# Mutating a minibinder against a Streptomyces nucleic acid-binding protein

The surface this binder covers combines helices, rich in arginine and lysine and dotted with hydrophobic side chains, with a long stretch of loop that carries aromatic residues. It belongs to a nucleic acid-binding protein from Streptomyces, and the binder is an 87-residue minibinder.

Target sequence: MATTYEFPSDLLAGQEELHQVRAELSALLKRLPWSVEPMDGFSDDNGWRKAERPASPGWTADEQAEVEKLRQREHELAVFVSGHRFWAEVAAAERVEARMKLKHAHEETAEEQE

Starting binder: QHFYFKSKEEAIREISKRGIKEIEELKEFFKEEELRELLEKIKEAFEEKDYEKIEERLFELLLSPYAKQFEAIYDFLTEMMDFLIMI

Computed backbone of the complex, before any changes:
């Protein structure tokens, strides 16, 4: 009995897919240079401010397409979750808490299994 | 750990502080003047805690070429847009 809200199963499934897509996207982006286009690096050597970035070789076309596919899927899922009809049934004063509980729902499931 | 905001005012205050700090860090990394101007406008909206202005300035950055060009800009927007959706 860890949740105070009865989330519809499609909303729960949407949130879980959103978590998975975001994790996949994050892992992919960590393997990629910081910029999509090739760009010069810089090094601020004035000694008082340490600001530096390596040159970026950019992304290949395949890498760009893979990221775009994941970003599009993430967007679709985010819209589905945030715009779900369930939220209209939640009192306005409770909506922030309810959205936070949805975002952490699988964690609460693990906690319940004492 | 669950993070619970008790009100929209608490949420706006907290994300505004975080948003300002992240913008300053982004301005340290990026030299493009147009991008820096967009970030500065978002920072000003956070300082005012003006929800509608924050949303407008974030969408301007989202629609710019920088949102697709730089991973860090995309991550910043995703984080901030998730917040806006909650309130």
């Amino acid at each position: 009995m860890a949740t105070t809200y009865e989330f519809p199963s499609d909303l729960l499934a949407g949130q879980e897919e959103l978590h998975q897509v975001r994790a996949e996207l994050s892992a992919l982006l960590k393997r990629l240079p910081w910029s999509v286009e090739p760009m010069d690096g810089f090094s601020d050597d004035n000694g008082w401010r340490k600001a530096e970035r390596p040159a970026s070789p950019g992304w290949t076309a395949d890498e760009q397409a893979e990221v775009e596919k994941l970003r599009q899927r993430e967007h679709e899922l985010a819209v589905f979750v945030s715009g779900h009809r369930f939220w209209a049934e939640v009192a306005a004063a409770e909506r922030v808490e309810a959205r936070m509980k949805l975002k952490h729902a699988h964690e609460e499931t693990a906690e319940e299994q004492e | 750990q669950h993070f619970y905001f008790k009100s929209k005012e608490e949420a706006i205050r907290e994300i505004s502080k975080r948003g300002i700090k992240e913008i300053e860090e982004l301005k340290e990394f990026f030299k493009e003047e147009e991008l820096r101007e967009l970030l500065e406008k978002i920072k000003e909206a956070f300082e005012e805690k003006d929800y509608e202005k924050i949303e407008e300035r974030l969408f301007e950055l989202l629609l710019s070429p920088y949102a697709k060009q730089f991973e860090a800009i995309y991550d910043f927007l995703t984080e901030m847009m998730d917040f806006l959706i909650m309130i």

Every structure and every effect on binding described here is computed rather than measured. Each mutant is made from, and compared with, the baseline, meaning the best design so far. At first that is the starting binder.

1. Is the binder mutant with Lys31Ile and Ala67Leu worth synthesizing if the goal is tighter binding? No, it is predicted to bind far worse. In the baseline, Lys31 sits in a loop against the target's Phe42, while Ala67 in helix 4 has no steady target contact. The mutant cannot be placed reliably on the target, and this pair alone does not show which mutation is responsible.

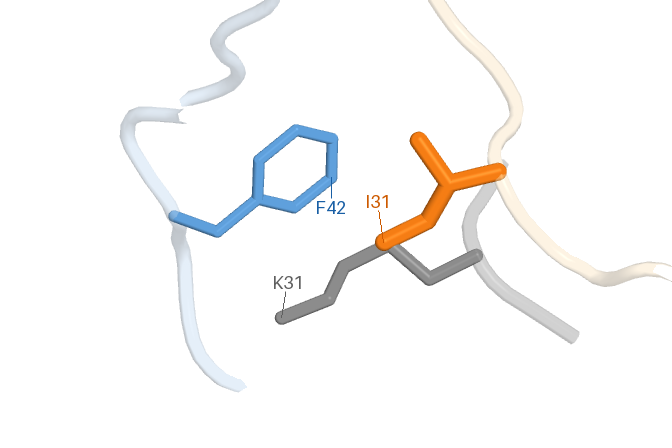
Lys31Ile is shown near the target's Phe42, with the old side chain in gray, the new one in orange and the target in blue. In every panel, a dashed line is a polar contact in that particular model; the text counts only contacts that most of the models share.

2. What happens to affinity when Phe70Asn is introduced into the binder? Predicted affinity falls sharply. Phe70, a loop residue, rests against the target's Trp34, Ser35 and Met39, and with asparagine there no dependable complex emerges. A small polar amide probably cannot replace the broad nonpolar face of the ring.

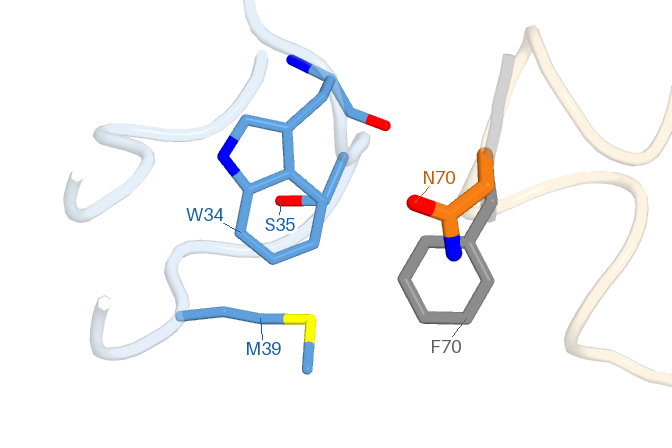
Phe70Asn is shown with the target's Trp34, Ser35 and Met39.

3. How would you characterise the impact of Phe70Leu with Met86Asp on the bound state? The modelled bound state is strongly destabilised. Leucine removes the ring beside the target's Trp34, while aspartate puts a charge where the binder's loop residue Met86 lies against the target's Arg99 and Met100. The mutant's placement is uncertain, and either change could be the cause.

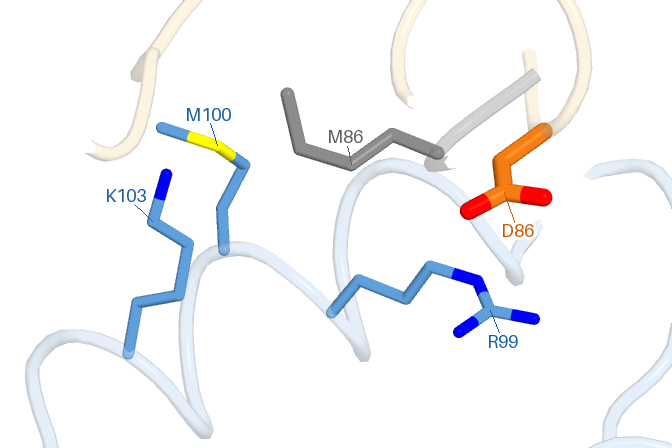
Met86Asp is shown with the target's Arg99, Met100 and Lys103.

4. How does Phe83Gly look for binding? Promising: predicted binding improves, and this mutant becomes the baseline. Phe83 in helix 5 has no steady target contact, and glycine only grazes the target's Met100. Nearby, the binder's Ile85 takes over from Met86 against the target's Arg99 and Met100, and farther off its Phe29 gains a backbone hydrogen bond to the target's Arg53. Removing the bulky ring may let the end of the binder settle differently.

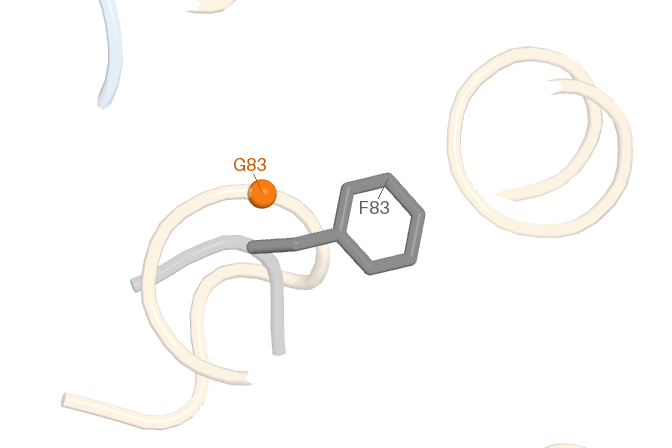
Phe83Gly is shown, with no target residue near enough to draw.

5. Is Asp75Leu worth making for tighter binding? Yes, it is predicted to bind better, and it joins Phe83Gly in the baseline. Aspartate at this helix 5 position hardly reaches the target's Leu29, whereas leucine fits against both Ser26 and Leu29. The binder's Glu71 also gains packing against the target's Trp34. A nonpolar side chain plausibly suits the neighbouring target leucine better than a carboxylate, which is costly to take out of water.

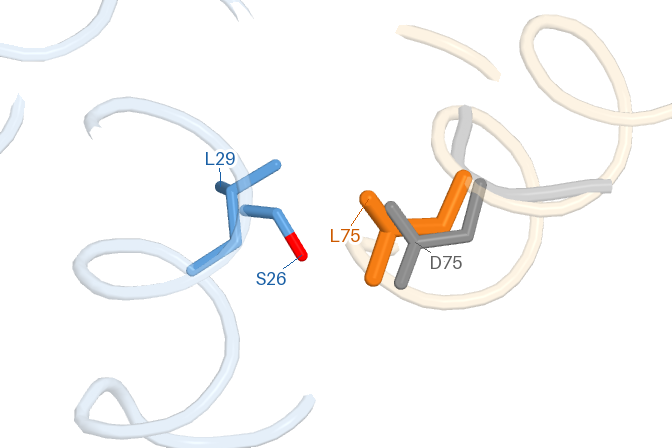
Asp75Leu is shown with the target's Ser26 and Leu29.

6. What does introducing Glu71Leu do to affinity? Computed affinity drops steeply. Glu71, at the start of helix 5, lies against the target's Leu29 and Trp34 and shares a main-chain hydrogen bond with that tryptophan. The mutant has no reliable binding arrangement. The old contacts do not explain why, but a greasier side chain is evidently no automatic gain beside hydrophobic residues.

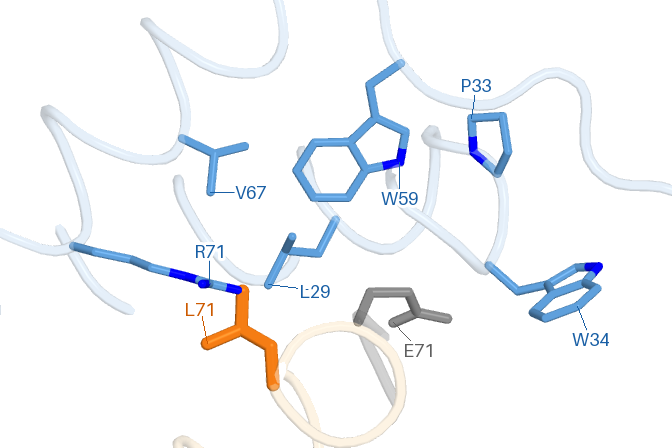
Glu71Leu is shown with target residues including Leu29, Pro33, Trp34 and Trp59.

7. How do Tyr51Leu and Glu71Asp together affect the bound state? It is predicted to be destabilised. Position 51 in helix 3 has no steady target contact before or after, and Asp71 keeps glutamate's contacts with the target's Leu29 and Trp34. Elsewhere, the binder's Ile85 leaves the target's Val96, Arg99 and Met100 for Ser82, while the binder's Met86 meets the target's Arg99 and Lys103. That shift may matter, but it cannot be assigned to either mutation.

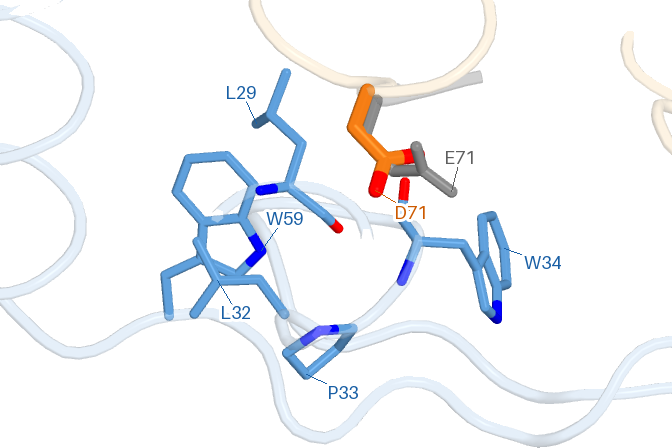
Glu71Asp is shown with the target's Leu29, Leu32, Pro33, Trp34 and Trp59.

8. How does Ala67Leu on its own look for binding? Poor: modelled binding deteriorates greatly. In the current baseline, Ala67 just brushes the target's Arg71, and with leucine the binder finds no convincing position. There may be too little room for a larger side chain. This mutation could also account for the first mutant's result, which leaves the effect of Lys31Ile unknown.

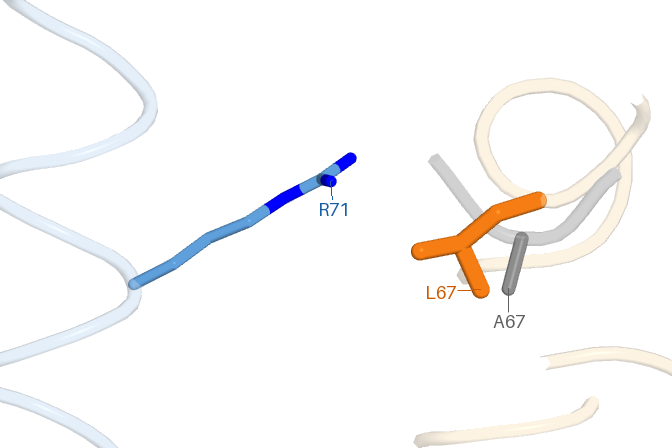
Ala67Leu is shown with the target's Arg71.

9. Would Leu75Arg be worth synthesizing for a tighter complex? No, it is expected to bind worse. Arginine still lies against the target's Leu29, but it gives up Ser26 and brings its positive charge close to the target's Lys30. Repulsion and poorer nonpolar packing probably outweigh a salt bridge gained between the binder's Glu28 and the target's Arg49.

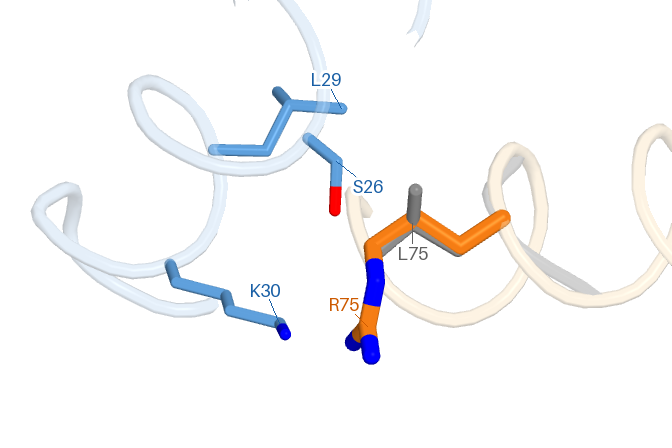
Leu75Arg is shown with the target's Ser26, Leu29 and Lys30.

10. What happens to affinity with Phe30Asp? It is predicted to fall a long way. Phe30, in the loop after helix 1, leans on the target's Trp34, and the mutant cannot be positioned with any certainty. A short, charged side chain is likely a poor partner for the large indole ring.

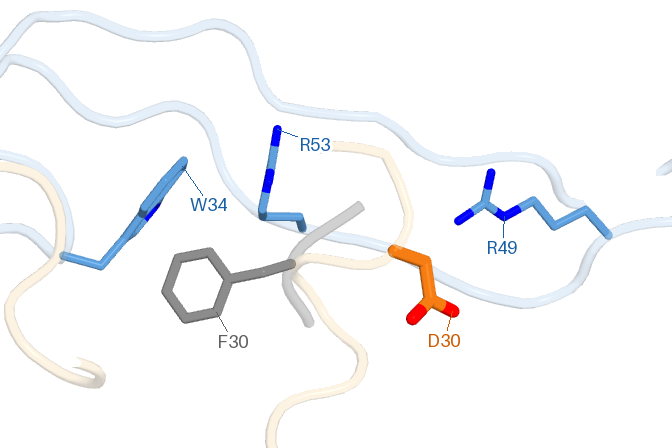
Phe30Asp is shown with the target's Trp34, Arg49 and Arg53.

11. What is the impact of Phe29Val on the bound state? The computed complex is severely destabilised. Phe29 in helix 1 contacts the target's Trp34 and Arg53 and makes a backbone hydrogen bond to that arginine, whereas the mutant has no well-defined binding mode. Valine is still hydrophobic, so the ring's reach or flat shape may be what counts, though valine also fits helices less well.

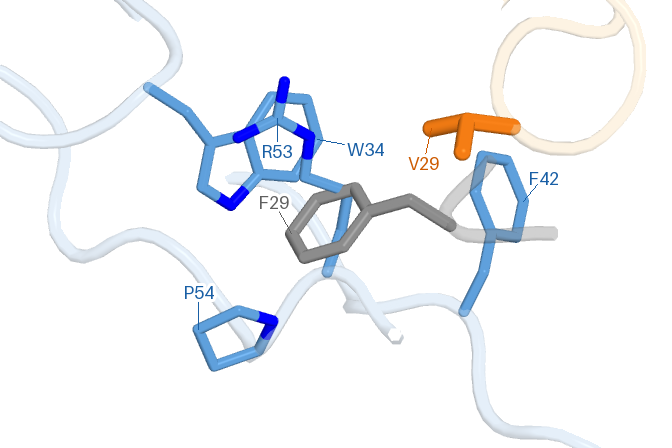
Phe29Val is shown with the target's Trp34, Phe42, Arg53 and Pro54.

12. How does binding look with Asp82Gly? Poor, with a large predicted loss. Asp82 in helix 5 forms salt bridges with the target's Arg22 and Lys103, and without it no trustworthy complex is found. Glycine removes the complementary charge and may also loosen the helix, especially next to Gly83.

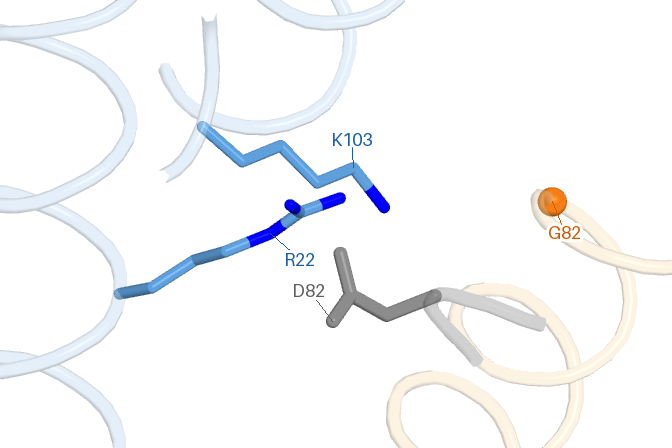
Asp82Gly is shown with the target's Arg22 and Lys103.

13. If tighter binding is the aim, is Phe70Glu worth making? No, its predicted binding is much weaker. The ring that covers the target's Trp34, Ser35 and Met39 gives way to a flexible acid, and the binder's position becomes uncertain. As with asparagine, the likely cause is lost aromatic packing.

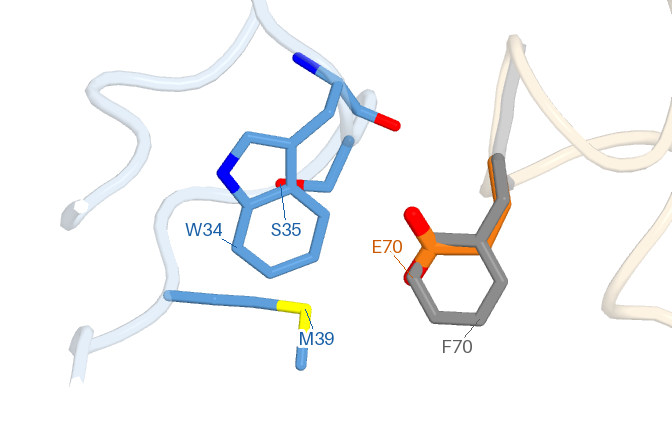
Phe70Glu is shown with the target's Trp34, Ser35 and Met39.

14. What happens to affinity when Glu28Asp and Phe29Val are introduced together? Modelled affinity falls sharply. Glu28 in helix 1 only skims the target's Ala51, while Phe29 engages the target's Trp34 and Arg53. The mutant's contacts cannot be read reliably. Phe29Val alone causes a large drop, so the pair says little about Glu28Asp beyond its failure to compensate.

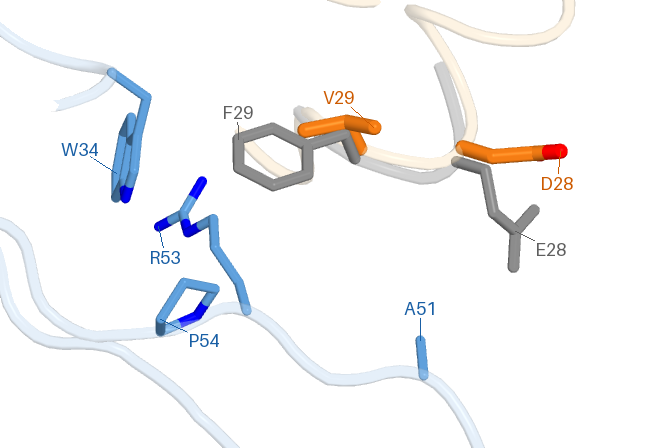
Glu28Asp and Phe29Val are shown with the target's Trp34, Ala51, Arg53 and Pro54.

15. How would you characterise the effect of His2Ser with Glu71Pro on the bound state? It is predicted to be stabilised, and both mutations enter the baseline. Position 2, in the binder's opening loop, makes only glancing contact with the target's His104 either way. Pro71 keeps the packing against the target's Leu29 and Trp34 and adds Trp59, though it has no amide hydrogen and loses the main-chain bond to Trp34. Proline often suits the start of a helix, and its compact ring may fit here as leucine does not, but neither mutation is tested alone.

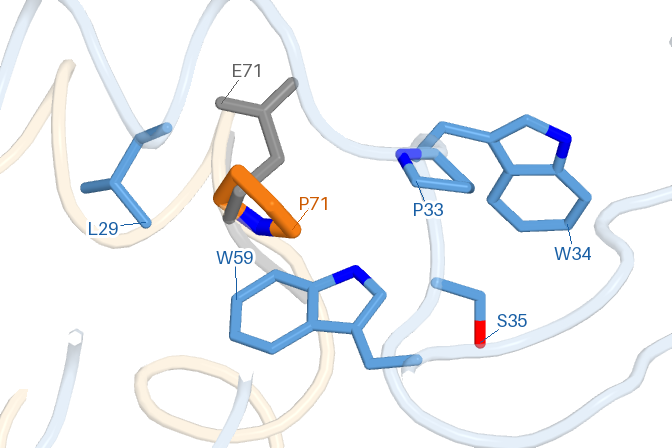
Glu71Pro is shown with the target's Leu29, Pro33, Trp34, Ser35 and Trp59.

16. How does Ser7Met look for binding? Poor: binding is predicted to deteriorate. Ser7, in a loop, scarcely meets the target's Val96, while methionine lies against both Val96 and Met100. However, the binder's Phe3 loses its backbone hydrogen bond to the target's His104, and the binder's Tyr4 comes away from the target's Met100 and His104. The local gain seems to cost more in neighbouring contacts than it brings.

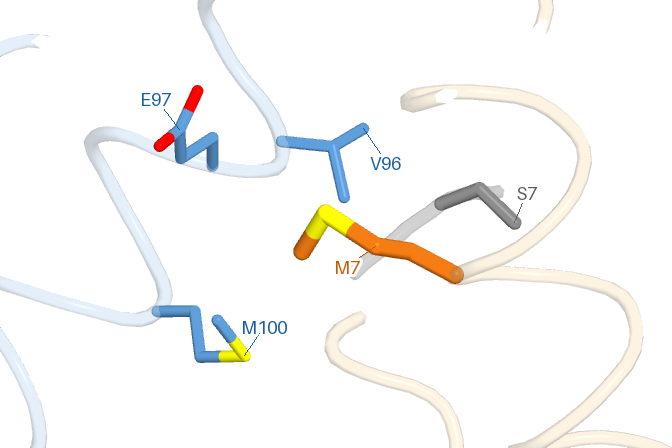
Ser7Met is shown with the target's Val96, Glu97 and Met100.

The best design overall is mutant 15, which carries His2Ser, Glu71Pro, Asp75Leu and Phe83Gly. It is predicted to bind far better than the start, and its interface is modelled with confidence.

Final binder: QSFYFKSKEEAIREISKRGIKEIEELKEFFKEEELRELLEKIKEAFEEKDYEKIEERLFELLLSPYAKQFPAIYLFLTEMMDGLIMI

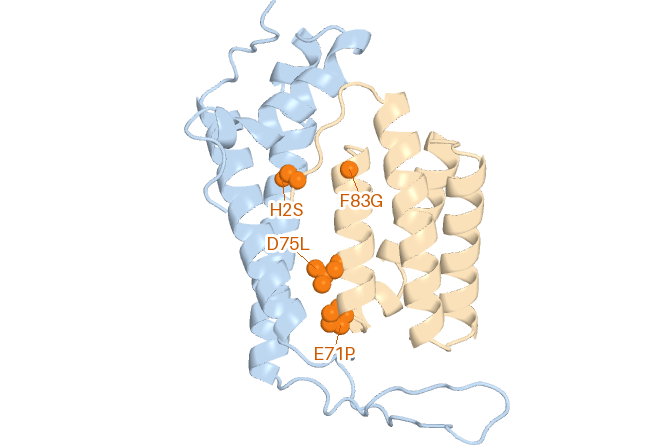
The whole final complex is shown with the target in pale blue, the binder in pale orange and the side chains that differ from the start as orange spheres.

The predictions favor a binder that surrounds the target's Trp34 with rings: phenylalanine at positions 29, 30 and 70 and, with the caveat that it is tested only alongside His2Ser, proline at 71. Along helix 5, they favor leucine at 75 against the target's Ser26 and Leu29, aspartate at 82 to pair with the target's Lys103, and glycine over phenylalanine at 83. The binder's Tyr4, Gln69, Tyr74 and Ile85 also line the modelled interface, though no mutant tests them directly.

The predictions disfavor small or polar replacements for the three phenylalanines, leucine at 67 or 71, a charge of either sign at 75, and glycine at 82. They also caution against added bulk, such as methionine at 7, that wins a contact while its neighbours lose theirs.